User: The target is the C-terminal domain of a bacterial 3-hydroxyacyl-CoA dehydrogenase.

Target sequence: MATPEDVDRIFQDVFRSPAGPFRMMDQVGLDVVLDVEEHYAQVRDGIPEGPRMLLREYLARGDFGVKSGRGFYADYDGVP

Starting minibinder: MSPKEILKQLKEILKKAGVKNKKEAIKIVEDGIEAVEEMEKKGESEEKKWAIVPLVPLHLYLLFA

A model of the two together, with the target as the first chain:
Amino acid sequence: MATPEDVDRIFQDVFRSPAGPFRMMDQVGLDVVLDVEEHYAQVRDGIPEGPRMLLREYLARGDFGVKSGRGFYADYDGVP
Amino acid sequence: MSPKEILKQLKEILKKAGVKNKKEAIKIVEDGIEAVEEMEKKGESEEKKWAIVPLVPLHLYLLFA
Repeated sequence: MATPEDVDRIFQDVFRSPAGPFRMMDQVGLDVVLDVEEHYAQVRDGIPEGPRMLLREYLARGDFGVKSGRGFYADYDGVP
Repeated sequence: MSPKEILKQLKEILKKAGVKNKKEAIKIVEDGIEAVEEMEKKGESEEKKWAIVPLVPLHLYLLFA
């Protein structure tokens, strides 16, 4: 089973991006990502609940991404 | 490369791939492209449009899990 790190590496290689999707979500903020996802799911039919449930779980723990020092990754420097 | 361009390229990659649930995977990407297009029409911020880019792979990740 692939990990977030594996997915990010593939994405960076394919798109020559400085960050993969899981790093991007941490940079944006998981609260912002969830807000976008909730609107997306609200205006469309058949959107699976998995992504929203996962994002809400991270936020409930205080894992907001880079701004909190922890998101999908936990290696962000400079956070108390 | 723009958010929409990335998603269109991802769609083409999935069409060629031998993946399970190919039709569902392609629908996920198409829905993401439509979301970006709607945001462009509404004049939404670049931040919101760029948030769709990682959401699509997140959806695919959970589909294939």

All structures and changes in binding here are predicted rather than measured. What do the binder mutations L58W and L62F do in the first round?

Expert: The predicted effect is negative. In the binder's third helix, Leu58 rests against target Phe22, Met25, Pro51 and Leu55, and Leu62 against target Gly50 and Pro51. Both aromatic replacements add target Leu54, and Trp58 also reaches target Phe72. Contacts with target Met24 and Val33 are lost elsewhere, so the bulk may shift the helix. The starting design remains the template.

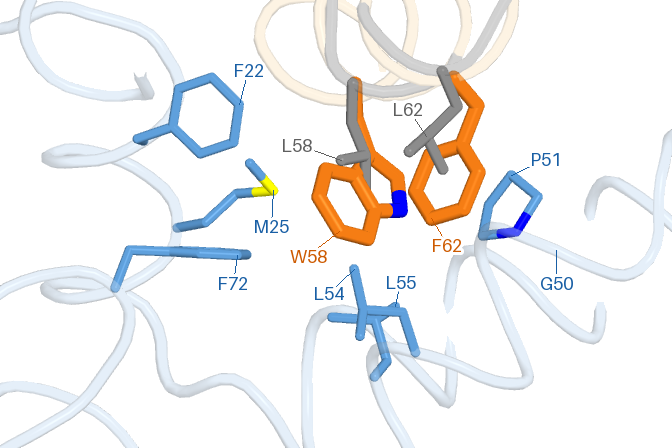
L58W and L62F, with old side chains in gray, new ones in orange, and target residues including Phe22, Pro51 and Leu54 in blue. Throughout, dashed lines are the polar contacts of just the one model drawn; the discussion ignores those that don't recur across predictions.

User: What about L58W with G32I?

Expert: This pair has a strongly negative predicted effect. Binder Gly32, in the second helix, only grazes target Tyr40, and there may be little room for isoleucine. The mutant cannot be placed reliably on the target, so there are no new contacts to interpret.

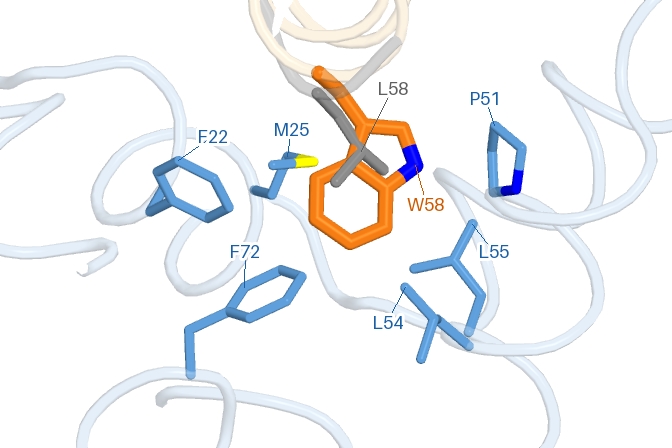
L58W among target Phe22, Met25, Pro51 and Phe72.

User: How do P54L and A65N fare?

Expert: The predicted effect is strongly positive, and this design becomes the template. Binder Leu54 meets the same target residues as the proline, Pro21, Met24 and Met25, but may fill that nonpolar patch better and suit the third helix. At the binder's tail, Ala65 has no lasting contact, whereas Asn65 lies against target Met1 and hydrogen-bonds to the backbone of target Ala2. Either mutation, or both, could supply the gain.

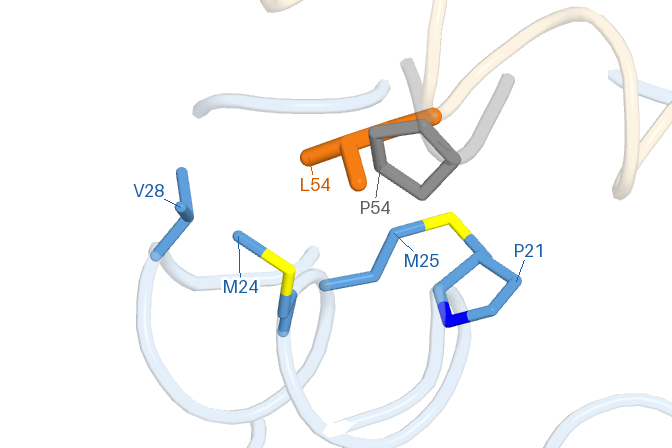
P54L beside target Pro21, Met24 and Met25.

User: What follows from Q9M and H59W?

Expert: A large negative effect is predicted. Binder residue 9 touches target Phe15 either way. Binder Trp59 preserves the histidine's hydrogen bond to target Glu37, but trades target Tyr40 for Ile47 and Pro48. Binder Leu55 also loses that tyrosine, suggesting that the larger ring disturbs nearby packing.

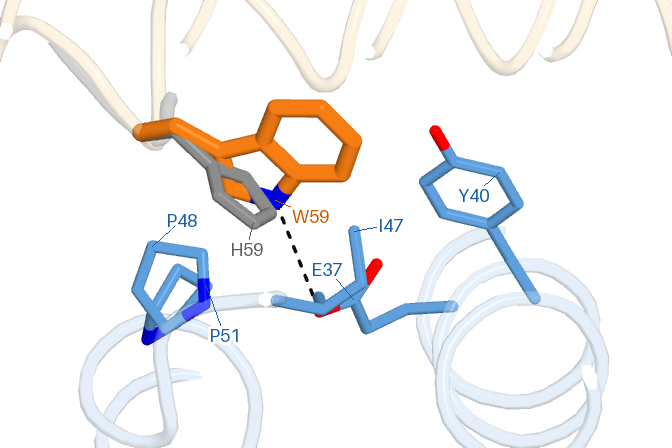
H59W with target Glu37, Tyr40, Ile47 and Pro48.

User: And I6V with L58E?

Expert: Their predicted effect is negative. In the binder's first helix, Val6 retains the isoleucine's contacts with target Phe11 and Phe15. Binder Glu58 loses target Phe22 and brings a carboxylate into nonpolar surroundings near target Glu37. Burying a charge close to a like charge is a plausible cost.

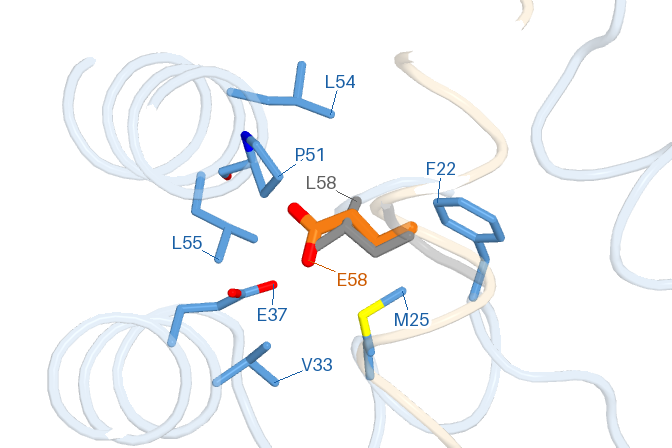
L58E near target Phe22, Met25 and Glu37.

User: What happens with V53A and Y61W?

Expert: The predicted effect is sharply negative. Binder Ala53 gives up the valine's faint contact with target Phe11. Binder Tyr61 sits against target Thr3, Pro4 and Phe22; tryptophan loses Thr3 but hydrogen-bonds to the backbone of target Ala2. Binder Leu55 and His59 both leave target Tyr40, so the new bond may come at the price of a poorer overall fit.

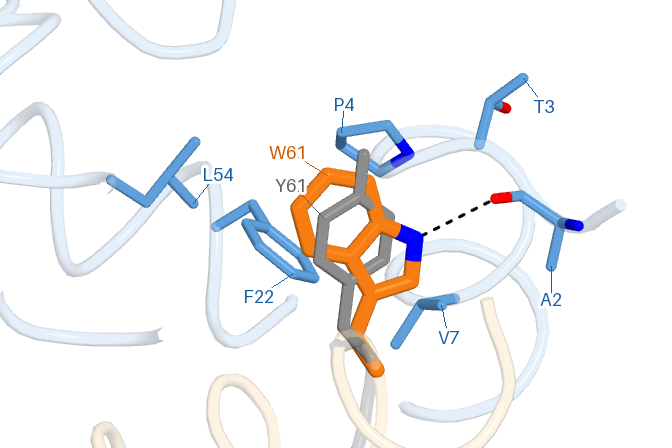
Y61W alongside target Ala2, Thr3, Pro4 and Phe22.

User: How about I52V and L62M?

Expert: The predicted effect is neutral, so the template stays. Binder Met62 covers target Gly50, Pro51 and Leu54, as leucine does. Shortening binder Ile52 to valine leaves it only brushing target Tyr40, which new contacts elsewhere with target Phe11 and Phe15 may offset.

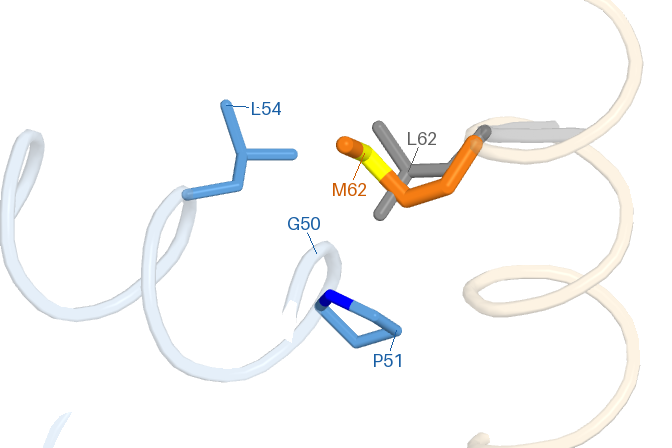
L62M against target Gly50, Pro51 and Leu54.

User: What does the round with P57V and Y61A give?

Expert: It gives a strongly negative predicted effect. Binder Val57 keeps the proline's contact with target Pro21 and adds target Phe11. Binder Ala61, however, only skims target Met1 and Phe22, and binder Asn65 loses its hydrogen bond. Removing the aromatic ring probably leaves this end of the interface poorly supported.

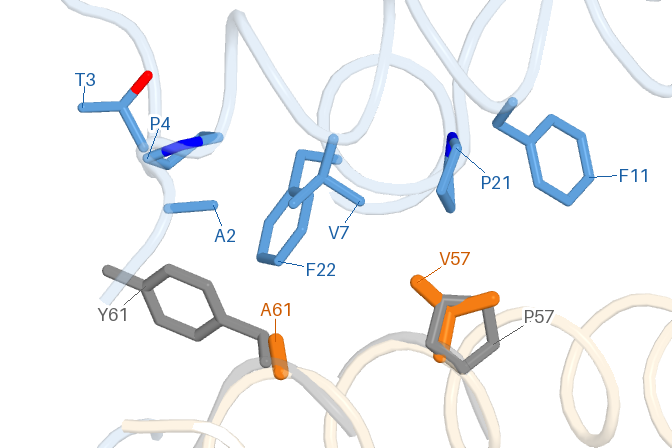
Y61A and P57V with target Thr3, Pro4, Phe11, Pro21 and Phe22.

User: What about L10I and D31N?

Expert: Here the predicted effect is positive, and both mutations enter the template. Binder Ile10 settles against target Phe15, which leucine hardly reaches. Binder Met1 gains that ring too, and binder Val53 meets target Phe11. Binder Asn31 gives up the aspartate's salt bridge to target Arg44 and makes only glancing contacts. Better coverage of the phenylalanines may outweigh that loss, though the two mutations cannot be separated.

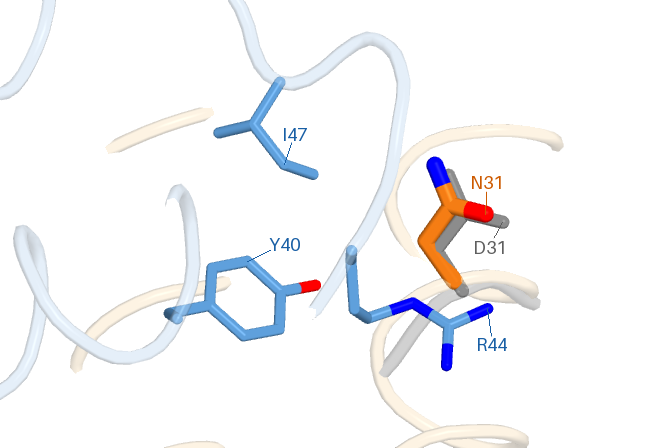
D31N near target Tyr40, Arg44 and Ile47.

User: What do M1P and Y61F do?

Expert: Predicted binding is essentially unchanged, and neither is kept. Binder Pro1 loses the methionine's contact with target Phe15. Binder Phe61 lies against target Thr3, Pro4 and Phe22 just as tyrosine does, suggesting that the ring matters more than its hydroxyl.

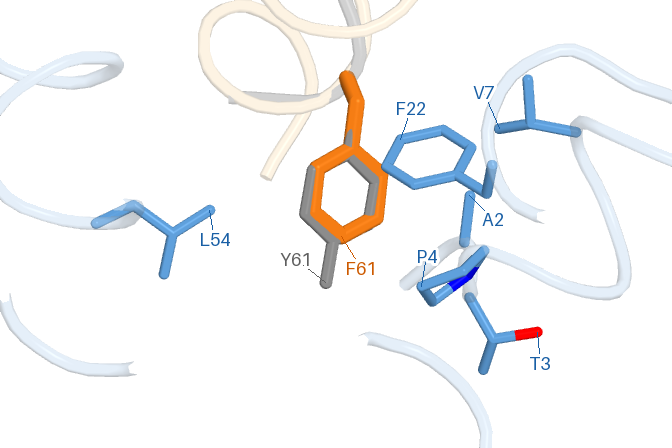
Y61F beside target Thr3, Pro4 and Phe22.

User: And N31Q together with L58V?

Expert: The effect on predicted binding is large and negative. Binder Gln31, like asparagine, makes only marginal contacts. Binder Val58 no longer reaches target Leu55, while the binder's own Leu55 loses target Val36 and Tyr40. Valine is shorter than leucine and less suited to a helix, so it may underfill this site.

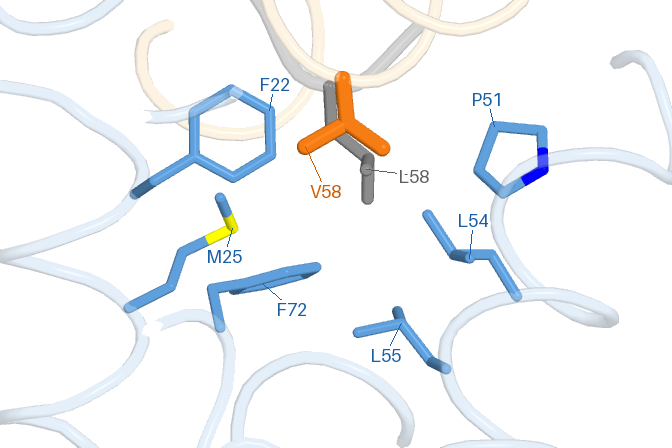
L58V among target Phe22, Met25, Pro51 and Leu55.

User: How do L54K and H59Y compare with the template?

Expert: Their predicted effect is strongly negative. Binder Lys54 loses target Pro21 and puts a charge beside two target methionines. Binder Tyr59 keeps the hydrogen bond to target Glu37 and adds target Ile47 and Pro48, but the backbone of binder Gly32 loses its hydrogen bond to target Tyr40. The charge, the longer ring or both could be responsible.

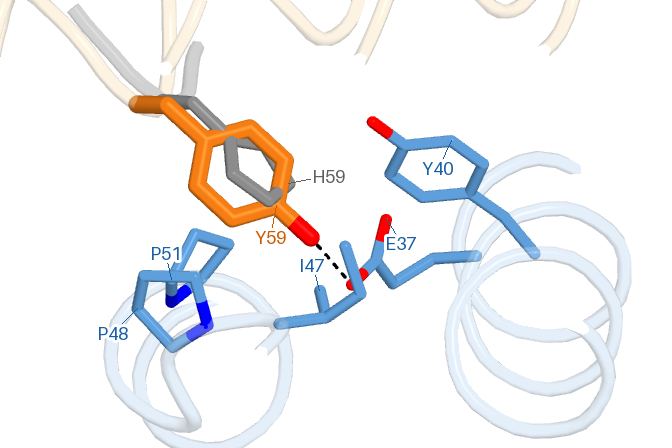
H59Y with target Glu37, Tyr40, Ile47 and Pro48.

User: What comes of pairing M1P with W50M?

Expert: A negative effect is predicted. Binder Pro1 again loses target Phe15, while neither tryptophan nor methionine at binder position 50 holds a stable contact. Since M1P is tolerated alongside Y61F, suspicion falls on W50M, but the contacts do not explain it.

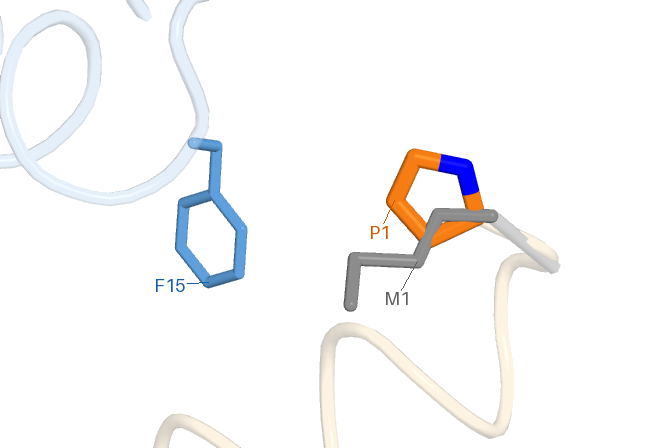
M1P near target Phe15.

User: What about I10F and N31W?

Expert: The predicted effect is heavily negative. Binder Phe10 adds target Phe11, and binder Trp31 presses against target Tyr40, Arg44 and Ile47, which asparagine only grazes. Yet binder Met1 and Ile13 lose their contacts, and binder Gly32 loses its hydrogen bond. The big rings may gain surface by displacing their neighbours.

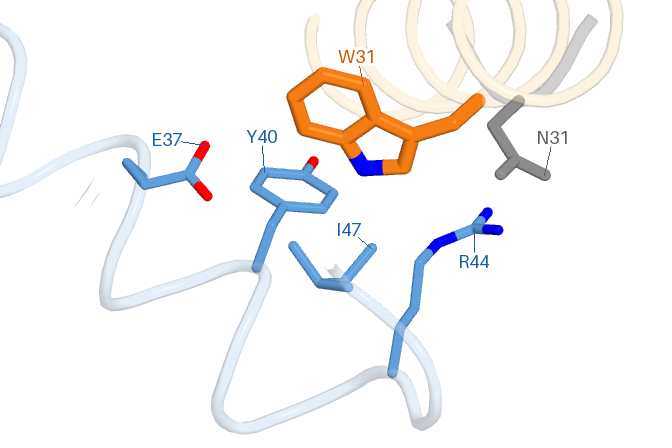
N31W beside target Tyr40, Arg44 and Ile47.

User: How does the round with V29A and P57V turn out?

Expert: Its predicted effect is positive, making this the new template. Binder residue 29, in the second helix, has no persistent target contact before or after. Binder Val57 adds target Phe11 to the proline's contact with target Pro21, and binder Trp50 regains target Met24, although binder His59 leaves target Tyr40. Valine may improve packing and restore a helical backbone hydrogen bond, but V29A could contribute through the fold. This also points to Y61A as the likelier problem in the earlier pairing with P57V.

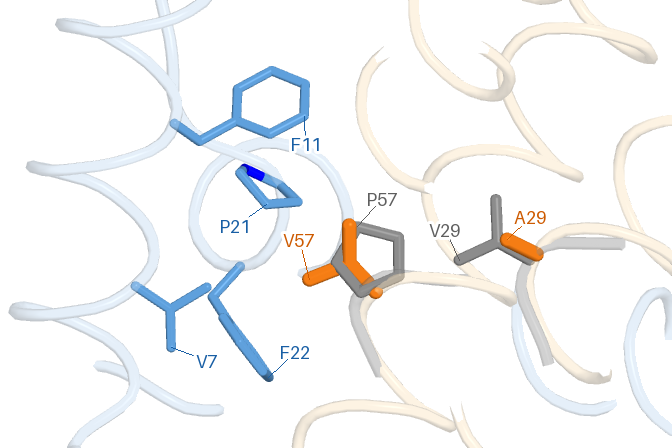
P57V and V29A, with target Val7, Phe11, Pro21 and Phe22.

User: What do N31L and A35M do?

Expert: They have a strongly negative predicted effect. Binder Leu31 now leans on target Arg44, and binder Met35 reaches that arginine as well as the alanine's partner, target Tyr40. The tyrosine loses both its hydrogen bond to binder Gly32 and its contact with binder Leu55, which suggests crowding along the second helix.

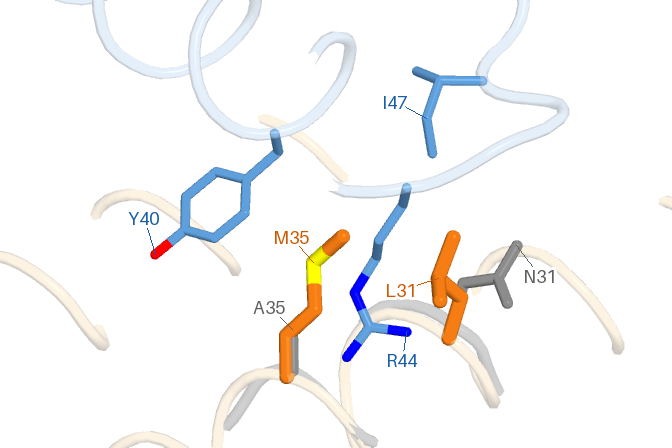
A35M and N31L next to target Tyr40, Arg44 and Ile47.

User: And L54E with V57L?

Expert: The prediction is a large negative effect. Binder Glu54 still touches target Pro21, Met24 and Met25, and binder Leu57 still touches target Phe11 and Pro21, though binder Trp50 loses its contact. With so little rearrangement, the cost may lie in stripping water from glutamate against a nonpolar patch. The larger Leu57 may also fit less well.

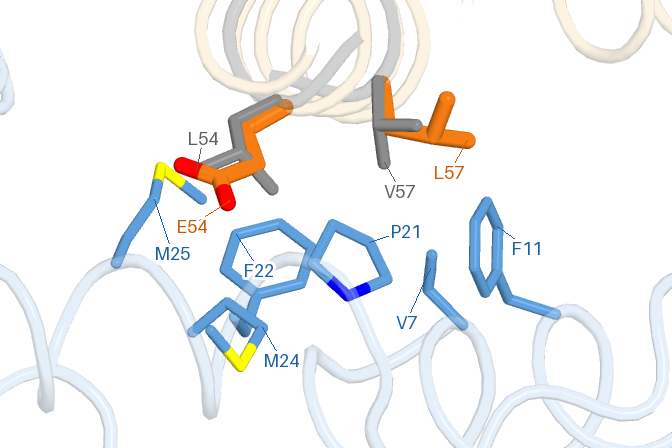
L54E and V57L against target Phe11, Pro21, Met24 and Met25.

User: What happens with I10Y and L54W?

Expert: The predicted effect is strongly negative. Binder Tyr10 adds target Phe11 and binder Trp54 adds target Val28, each keeping the old partners. Meanwhile binder Trp50 loses target Met24 and binder Leu55 loses target Tyr40. Extra bulk again seems to unsettle the surrounding fit.

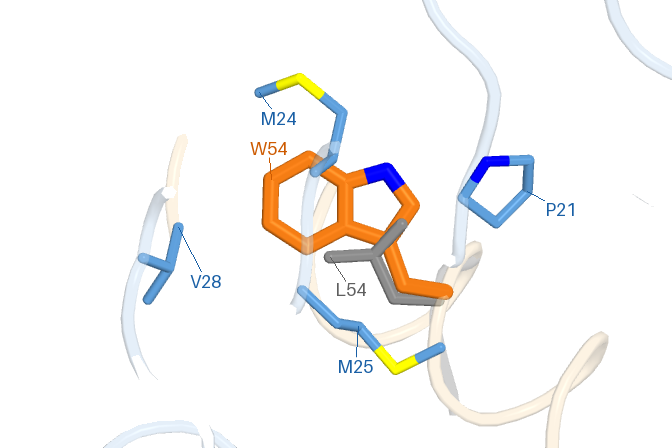
L54W with target Pro21, Met24, Met25 and Val28.

User: Which design is best overall, and what does this target want from a binder?

Expert: The best design carries L10I, V29A, D31N, P54L, P57V and A65N, with a strongly positive predicted effect relative to the start.

Its sequence is: MSPKEILKQIKEILKKAGVKNKKEAIKIAENGIEAVEEMEKKGESEEKKWAIVLLVVLHLYLLFN

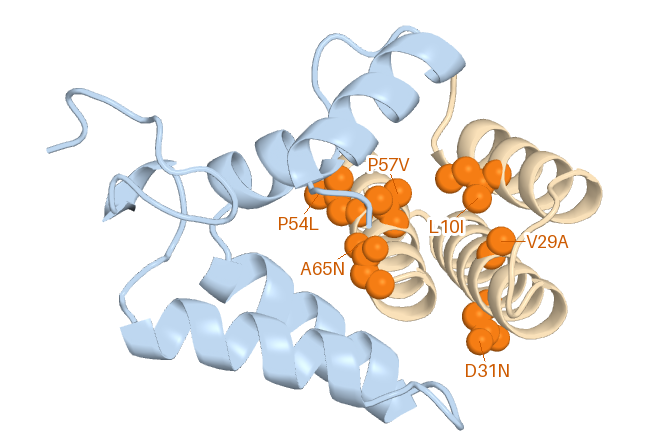
The whole final complex, with the target in pale blue, the binder in pale orange and side chains that differ from the start as orange spheres.

The predictions favor a third helix that presents medium-sized nonpolar side chains: binder Leu54 on target Pro21, Met24 and Met25, binder Val57 on target Phe11 and Pro21, and binder Leu58 among target Phe22, Met25, Pro51 and Leu55. Beside them, binder Leu55 covers target Val36 and Tyr40, and binder His59 offers a compact hydrogen-bonding partner to target Glu37. Binder position 61 appears to need tyrosine or phenylalanine, while 62 accepts leucine or methionine.

Around that core, the favored design covers target Phe15 with binder Ile6 and Ile10, pairs target Arg44 with binder Glu34 and Glu38, and reaches the backbone of target Ala2 with binder Asn65. Binder Asn31, Gly32 and Ala35 stay small beside target Tyr40.

Because the mutations come in pairs, these preferences are inferences. The predictions argue against charge or tryptophan at binder positions 54 and 58, shrinking 58 to valine or 61 to alanine, aromatic rings at 10, larger rings at 59 and 61, and added bulk at 31, 32 and 35. They favor side chains that fill their own site while leaving neighbouring contacts in place.